# A nanobody against a Runella nucleotidyltransferase domain

The target, a polymerase beta nucleotidyltransferase domain-containing protein from Runella: MVSSFAFFDEIKNYLRQQRVTKAALFGSFARGEQHEFSDIDLAIEKEGMTFFELLQMEEDLEKLTQRKIDIVEFSAIKPSIRPYIIKDLIRLV

The starting nanobody: QVQLVESGGGLVQAGGSLRLSCAASGYTSSIRGMGWYRQAPGKERELVAGIRWSDDSTYYADSVKGRFTISRDNAKNTVYLQMNSLKPEDTAVYYCAAKTSGEPTGLYWGQGTQVTVSS

The site comprised target helix residues F51, F52, L54, L55, Q56, E58, E59 and E62, plus strand residues I69 to I71. Initially, the binder's Y37, L47, Y59, A97 and L107 covered the two phenylalanines, while its R32, R52 and K99 paired with acidic side chains. Numbering runs sequentially along each chain, without an antibody scheme.

All structures and binding effects here are model predictions, not experimental findings. Each variant was built on the best design so far, called the parent.

## The CDR3 edge and the phenylalanine patch

Under S101->D with P104->T, the predicted interface became stronger. Binder S101 had rested against target E59, and the aspartate put a like charge there. T104 grazed target Q56, where proline had made no steady contact, and binder R52 lost its salt bridge to target D70. These contacts did not explain the gain. Both swaps were carried forward.

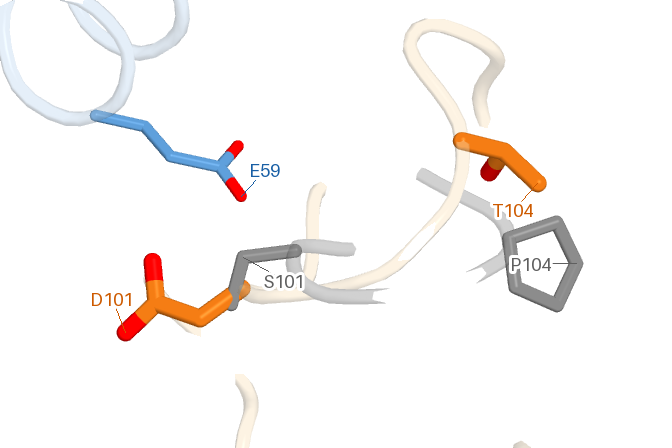
S101->D and P104->T with target E59, showing old side chains in gray, new ones in orange and the target in blue. Throughout, dashed lines are the polar contacts of just the one model drawn; the text counts only contacts that most of the models share.

G50->K with D101->S appeared highly unfavorable to predicted binding. No reliable pose emerged. Binder G50 had lain just against target F51, possibly leaving little room for a long, charged side chain. The serine removed the like charge near target E59, but neither swap was tested alone.

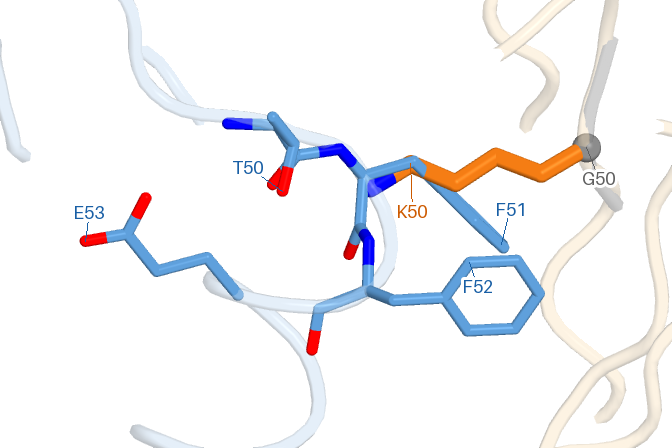
G50->K laid onto the parent's pose, with target T50, F51, F52 and E53.

Following M34->T, I51->L and S57->M, the modelled complex was more stable. Binder position 34 still brushed target F51 and F52, and position 51 still brushed F51. M57 packed against target F51, where serine had made no lasting contact. A flexible, nonpolar side chain suits an aromatic ring, though its share of the gain was not isolated. All three swaps entered the parent.

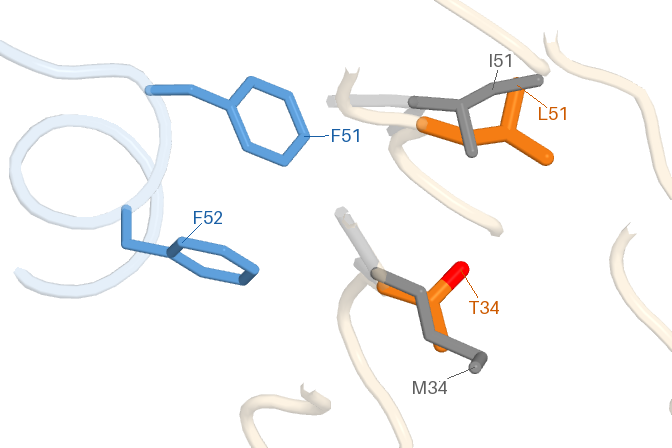
M34->T and I51->L with target F51 and F52.

The variant combining G50->F and D101->K showed greatly reduced predicted binding. It could not be placed with confidence. Lysine might have complemented target E59 better than aspartate, but phenylalanine added a ring where glycine had skimmed target F51. Crowding at binder position 50 would fit both variants tried there so far.

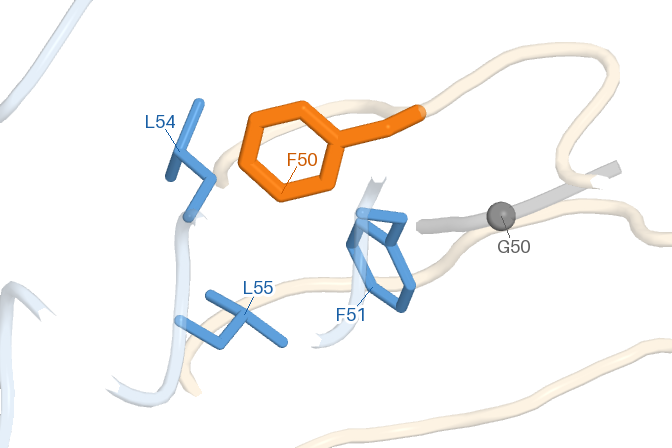
G50->F with target F51, L54 and L55.

## CDR2, its neighbors and the target strand

R52->S, S54->D and D101->S together gave a large predicted affinity loss. The binding pose became uncertain. Binder R52 had packed on target F51 and L55, paired with E58 and hydrogen-bonded to the I71 backbone, a span too long for serine. Binder position 54, previously in slight contact with target K68, also brought a negative charge toward an acidic region. The effects could not be separated.

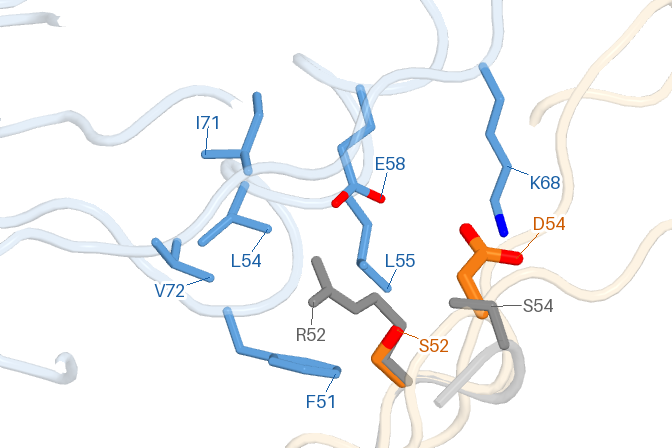
R52->S and S54->D laid onto the parent's pose, with target F51, L55, E58, K68 and I71.

With T34->I on the binder, predicted binding went down against the parent. Both side chains only grazed target F51 and F52, so the contacts offered no explanation. A more hydrophobic residue was not automatically better near this patch, and threonine stayed.

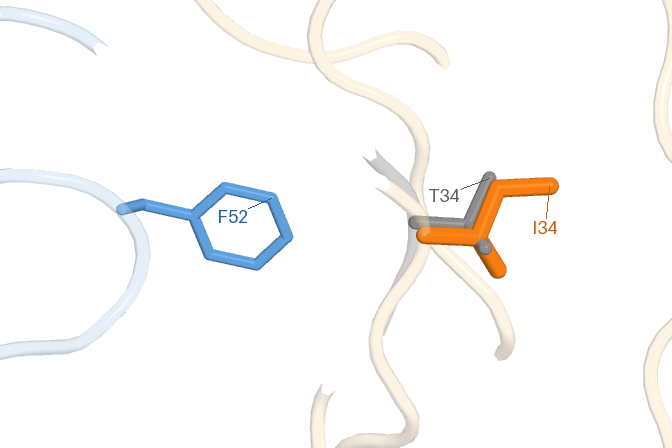
T34->I with target F52.

Under S54->K, the modelled interface grew stronger. Serine had only brushed target K68. Lysine formed salt bridges with target E58 and D70 and a hydrogen bond to the I69 backbone. Its length and charge apparently let it link helix and strand, engaging the aspartate that binder R52 had released earlier. This variant became the parent.

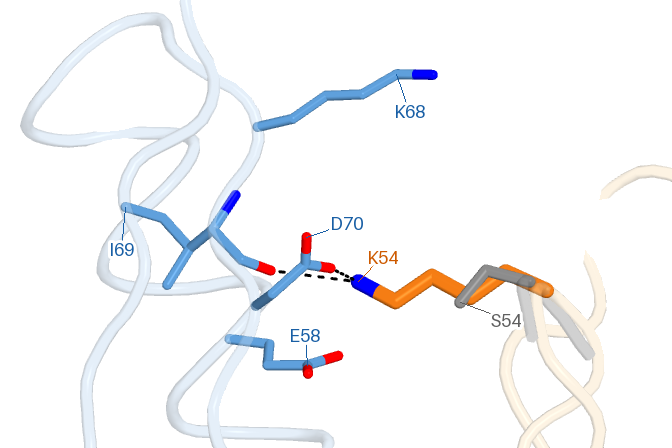
S54->K with target E58, K68, I69 and D70.

## CDR1 and the acidic helix face

R32->W with G35->R looked very unfavorable to binding in the prediction. No dependable pose was found. Binder R32 had lain against target L55 and E59 and formed salt bridges with E58 and E62, which tryptophan cannot do. The other swap put a large, charged residue where glycine had skimmed target F52. Either could have been disruptive.

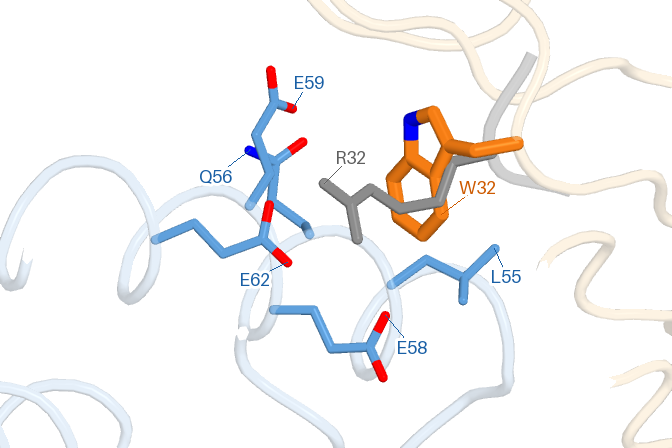
R32->W laid onto the parent's pose, with target L55, Q56, E58, E59 and E62.

Following R32->N, the computed complex was less stable. The shorter, neutral asparagine lost both salt bridges and made only glancing contact with target L55 and E59. Binder K99 also lost its hydrogen bond to target Q56. This single swap suggested that arginine's charge, reach or both mattered here.

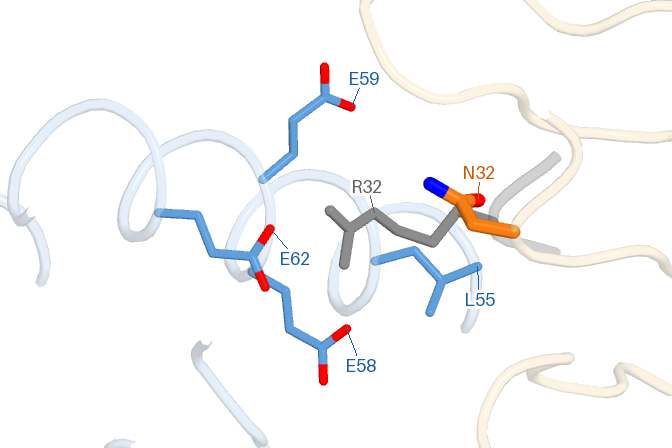
R32->N with target L55, E58, E59 and E62.

The T100->V variant showed essentially unchanged predicted binding. Threonine had grazed target E59, and valine made no persistent contact. Binder R32 gained packing on target E58, and D101 on E59, without a net benefit. The position seemed peripheral, and the parent was retained.

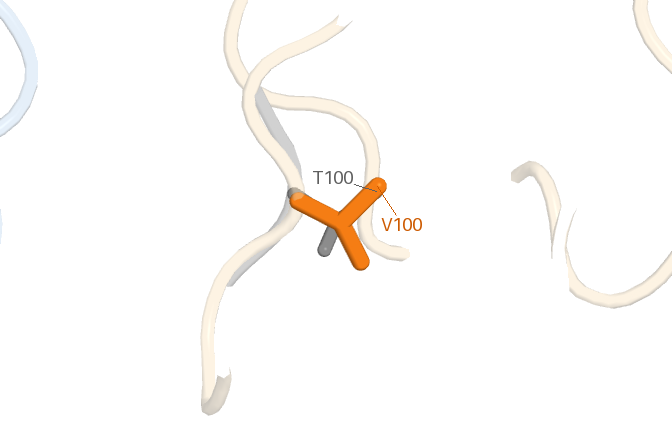
T100->V, with no target residue close enough to be drawn.

Combining R32->Y, G35->Y and G50->L led to a steep loss in predicted affinity. The binder had no convincing placement. Tyrosine could not reproduce arginine's salt bridges to target E58 and E62, while both glycines beside the target phenylalanines gained bulk. Lost charge pairing and crowding were both plausible causes.

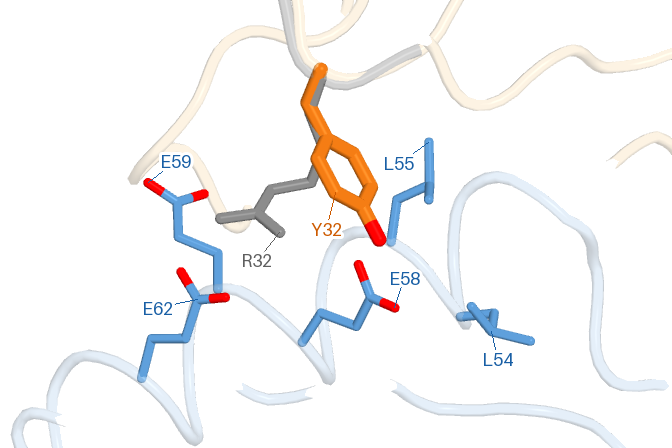
R32->Y laid onto the parent's pose, with target L54, L55, E58, E59 and E62.

## Loop backbones and charge pairs

With L51->P and G102->H on the binder, predicted binding fell far below the parent's. No pose was trustworthy. Binder L51 had hardly met target F51, but proline could have distorted the start of CDR2. Binder G102 had hydrogen-bonded to target E59 through its backbone, perhaps in a conformation that histidine adopts less readily.

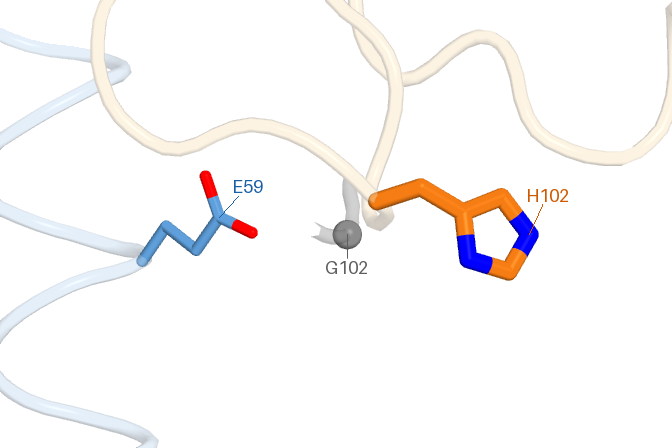
G102->H laid onto the parent's pose, with target E59.

Under R32->K, K54->S and G106->P, the predicted interface became much weaker. K32 kept the positive charge but only brushed target L55 and E62, without arginine's salt bridges. S54 gave up the links to target E58, D70 and I69, undoing an earlier gain. Binder position 106 had no steady contact before or after. Losing both sets of salt bridges offered a likely explanation, although proline may also have altered CDR3.

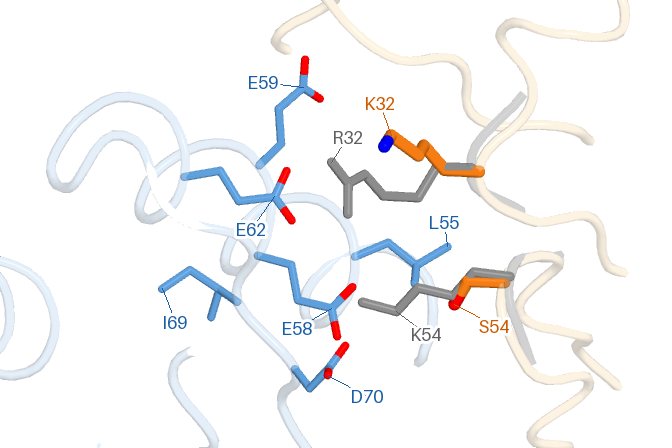
R32->K and K54->S with target L55, E58, E59, E62, I69 and D70.

G33->Y with K99->Y seemed severely unfavorable to modelled binding. The pose could no longer be defined. Binder K99 had packed along target F52, L55 and Q56, hydrogen-bonded to Q56 and paired with E59. Tyrosine removed that charge, while the ring at binder position 33 may have crowded target F52 and L55, which glycine had just touched.

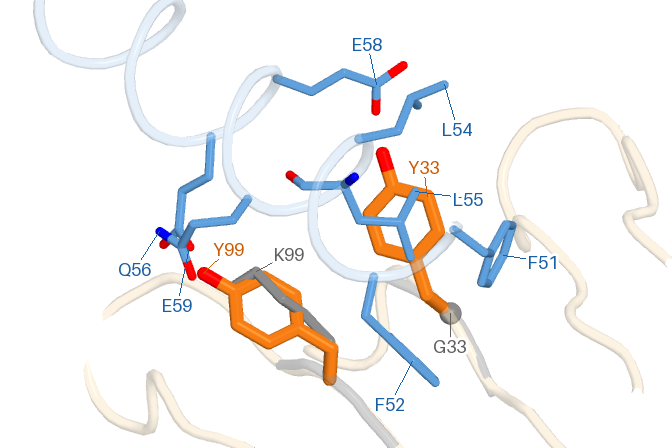
K99->Y and G33->Y laid onto the parent's pose, with target F51, F52, L55, Q56 and E59.

Following R32->N and T34->L, the predicted complex was far less stable. Asparagine again lost the salt bridges to target E58 and E62, while leucine, like threonine, only skimmed target F51 and F52. The drop exceeded that for R32->N alone, suggesting an added cost from leucine that its contacts did not reveal.

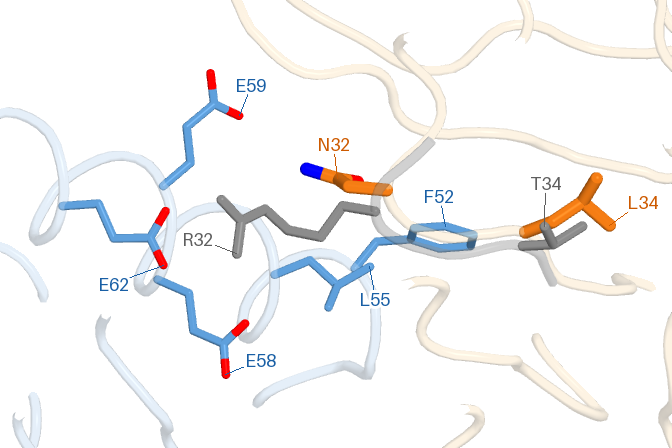
R32->N and T34->L with target F52, L55, E58, E59 and E62.

The R52->T variant showed sharply reduced predicted binding. The binder adopted a different pose, with threonine against target F51 and F52. Arginine's packing on target L55 and E58, its salt bridge to E58 and its hydrogen bond to the I71 backbone were gone. Those contacts probably helped fix the binder's orientation, consistent with the uncertain pose of the variant carrying R52->S.

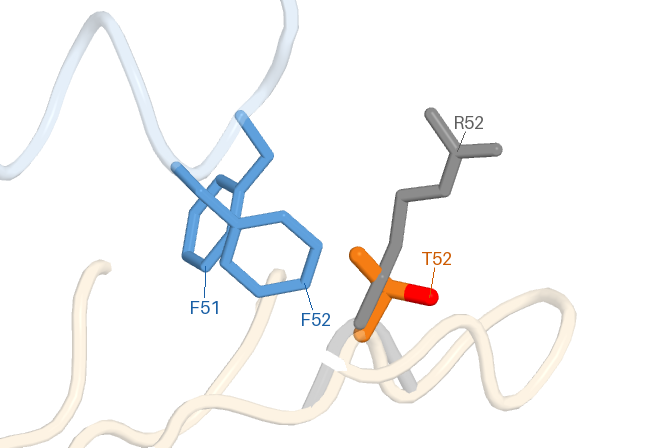
R52->T with target F51 and F52, the old binder laid onto the new pose.

K99->E produced a large loss of predicted affinity. Glutamate still packed on target F52 and L55 and hydrogen-bonded to the Q56 backbone, but the salt bridge to E59 became a close pairing of like charges. Binder R32 also lost its packing on target L55. With much of position 99's packing preserved, charge reversal was the likeliest cause.

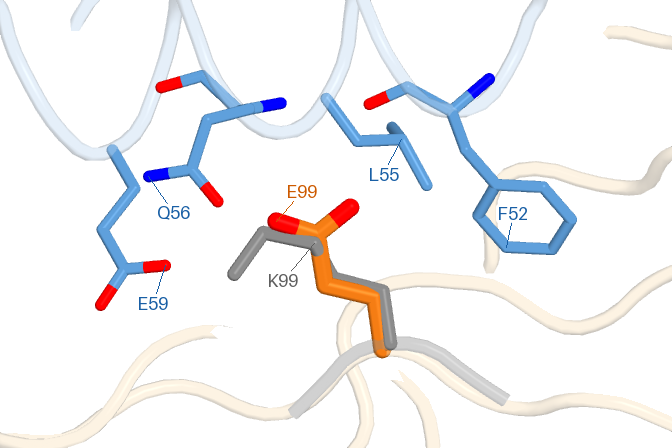
K99->E with target F52, L55, Q56 and E59.

## The whole interface

The best design was the parent established by S54->K, which also carried M34->T, I51->L, S57->M, S101->D and P104->T. It was predicted to bind far better than the start, with moderate confidence in its modelled interface.

Its sequence: QVQLVESGGGLVQAGGSLRLSCAASGYTSSIRGTGWYRQAPGKERELVAGLRWKDDMTYYADSVKGRFTISRDNAKNTVYLQMNSLKPEDTAVYYCAAKTDGETTGLYWGQGTQVTVSS

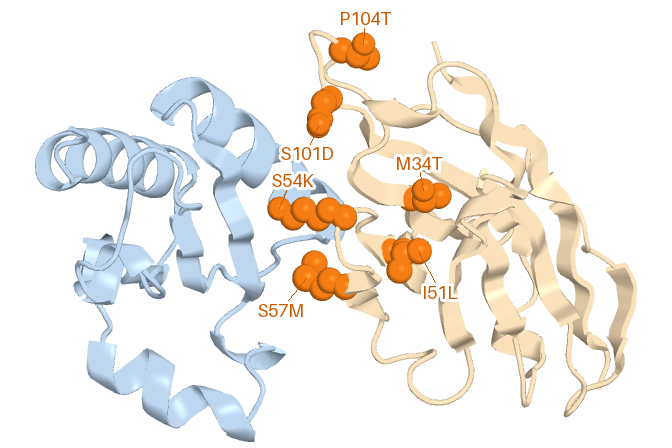
The final complex, with the target pale blue, the binder pale orange and side chains that differ from the start as orange spheres.

The predictions favored long, positive side chains around a nonpolar core. Single swaps supported four binder positions: R32 for target E58 and E62, R52 for E58 and the I71 backbone, K54 for E58, D70 and the I69 backbone, and K99 for Q56 and E59. In the core, binder L47, M57 and Y59 covered target F51, while Y37, L47, A97 and L107 covered F52, although none was varied alone.

The predictions disfavored shortening, neutralizing or reversing those basic residues, and putting isoleucine or leucine in place of binder T34. They also argued for keeping binder glycines 33, 35, 50 and 102 and avoiding proline at 51 and 106, though only on evidence from combined swaps. Negative charge near target E59 depended on position: it was accommodated at binder position 101, but position 99 favored a positive side chain.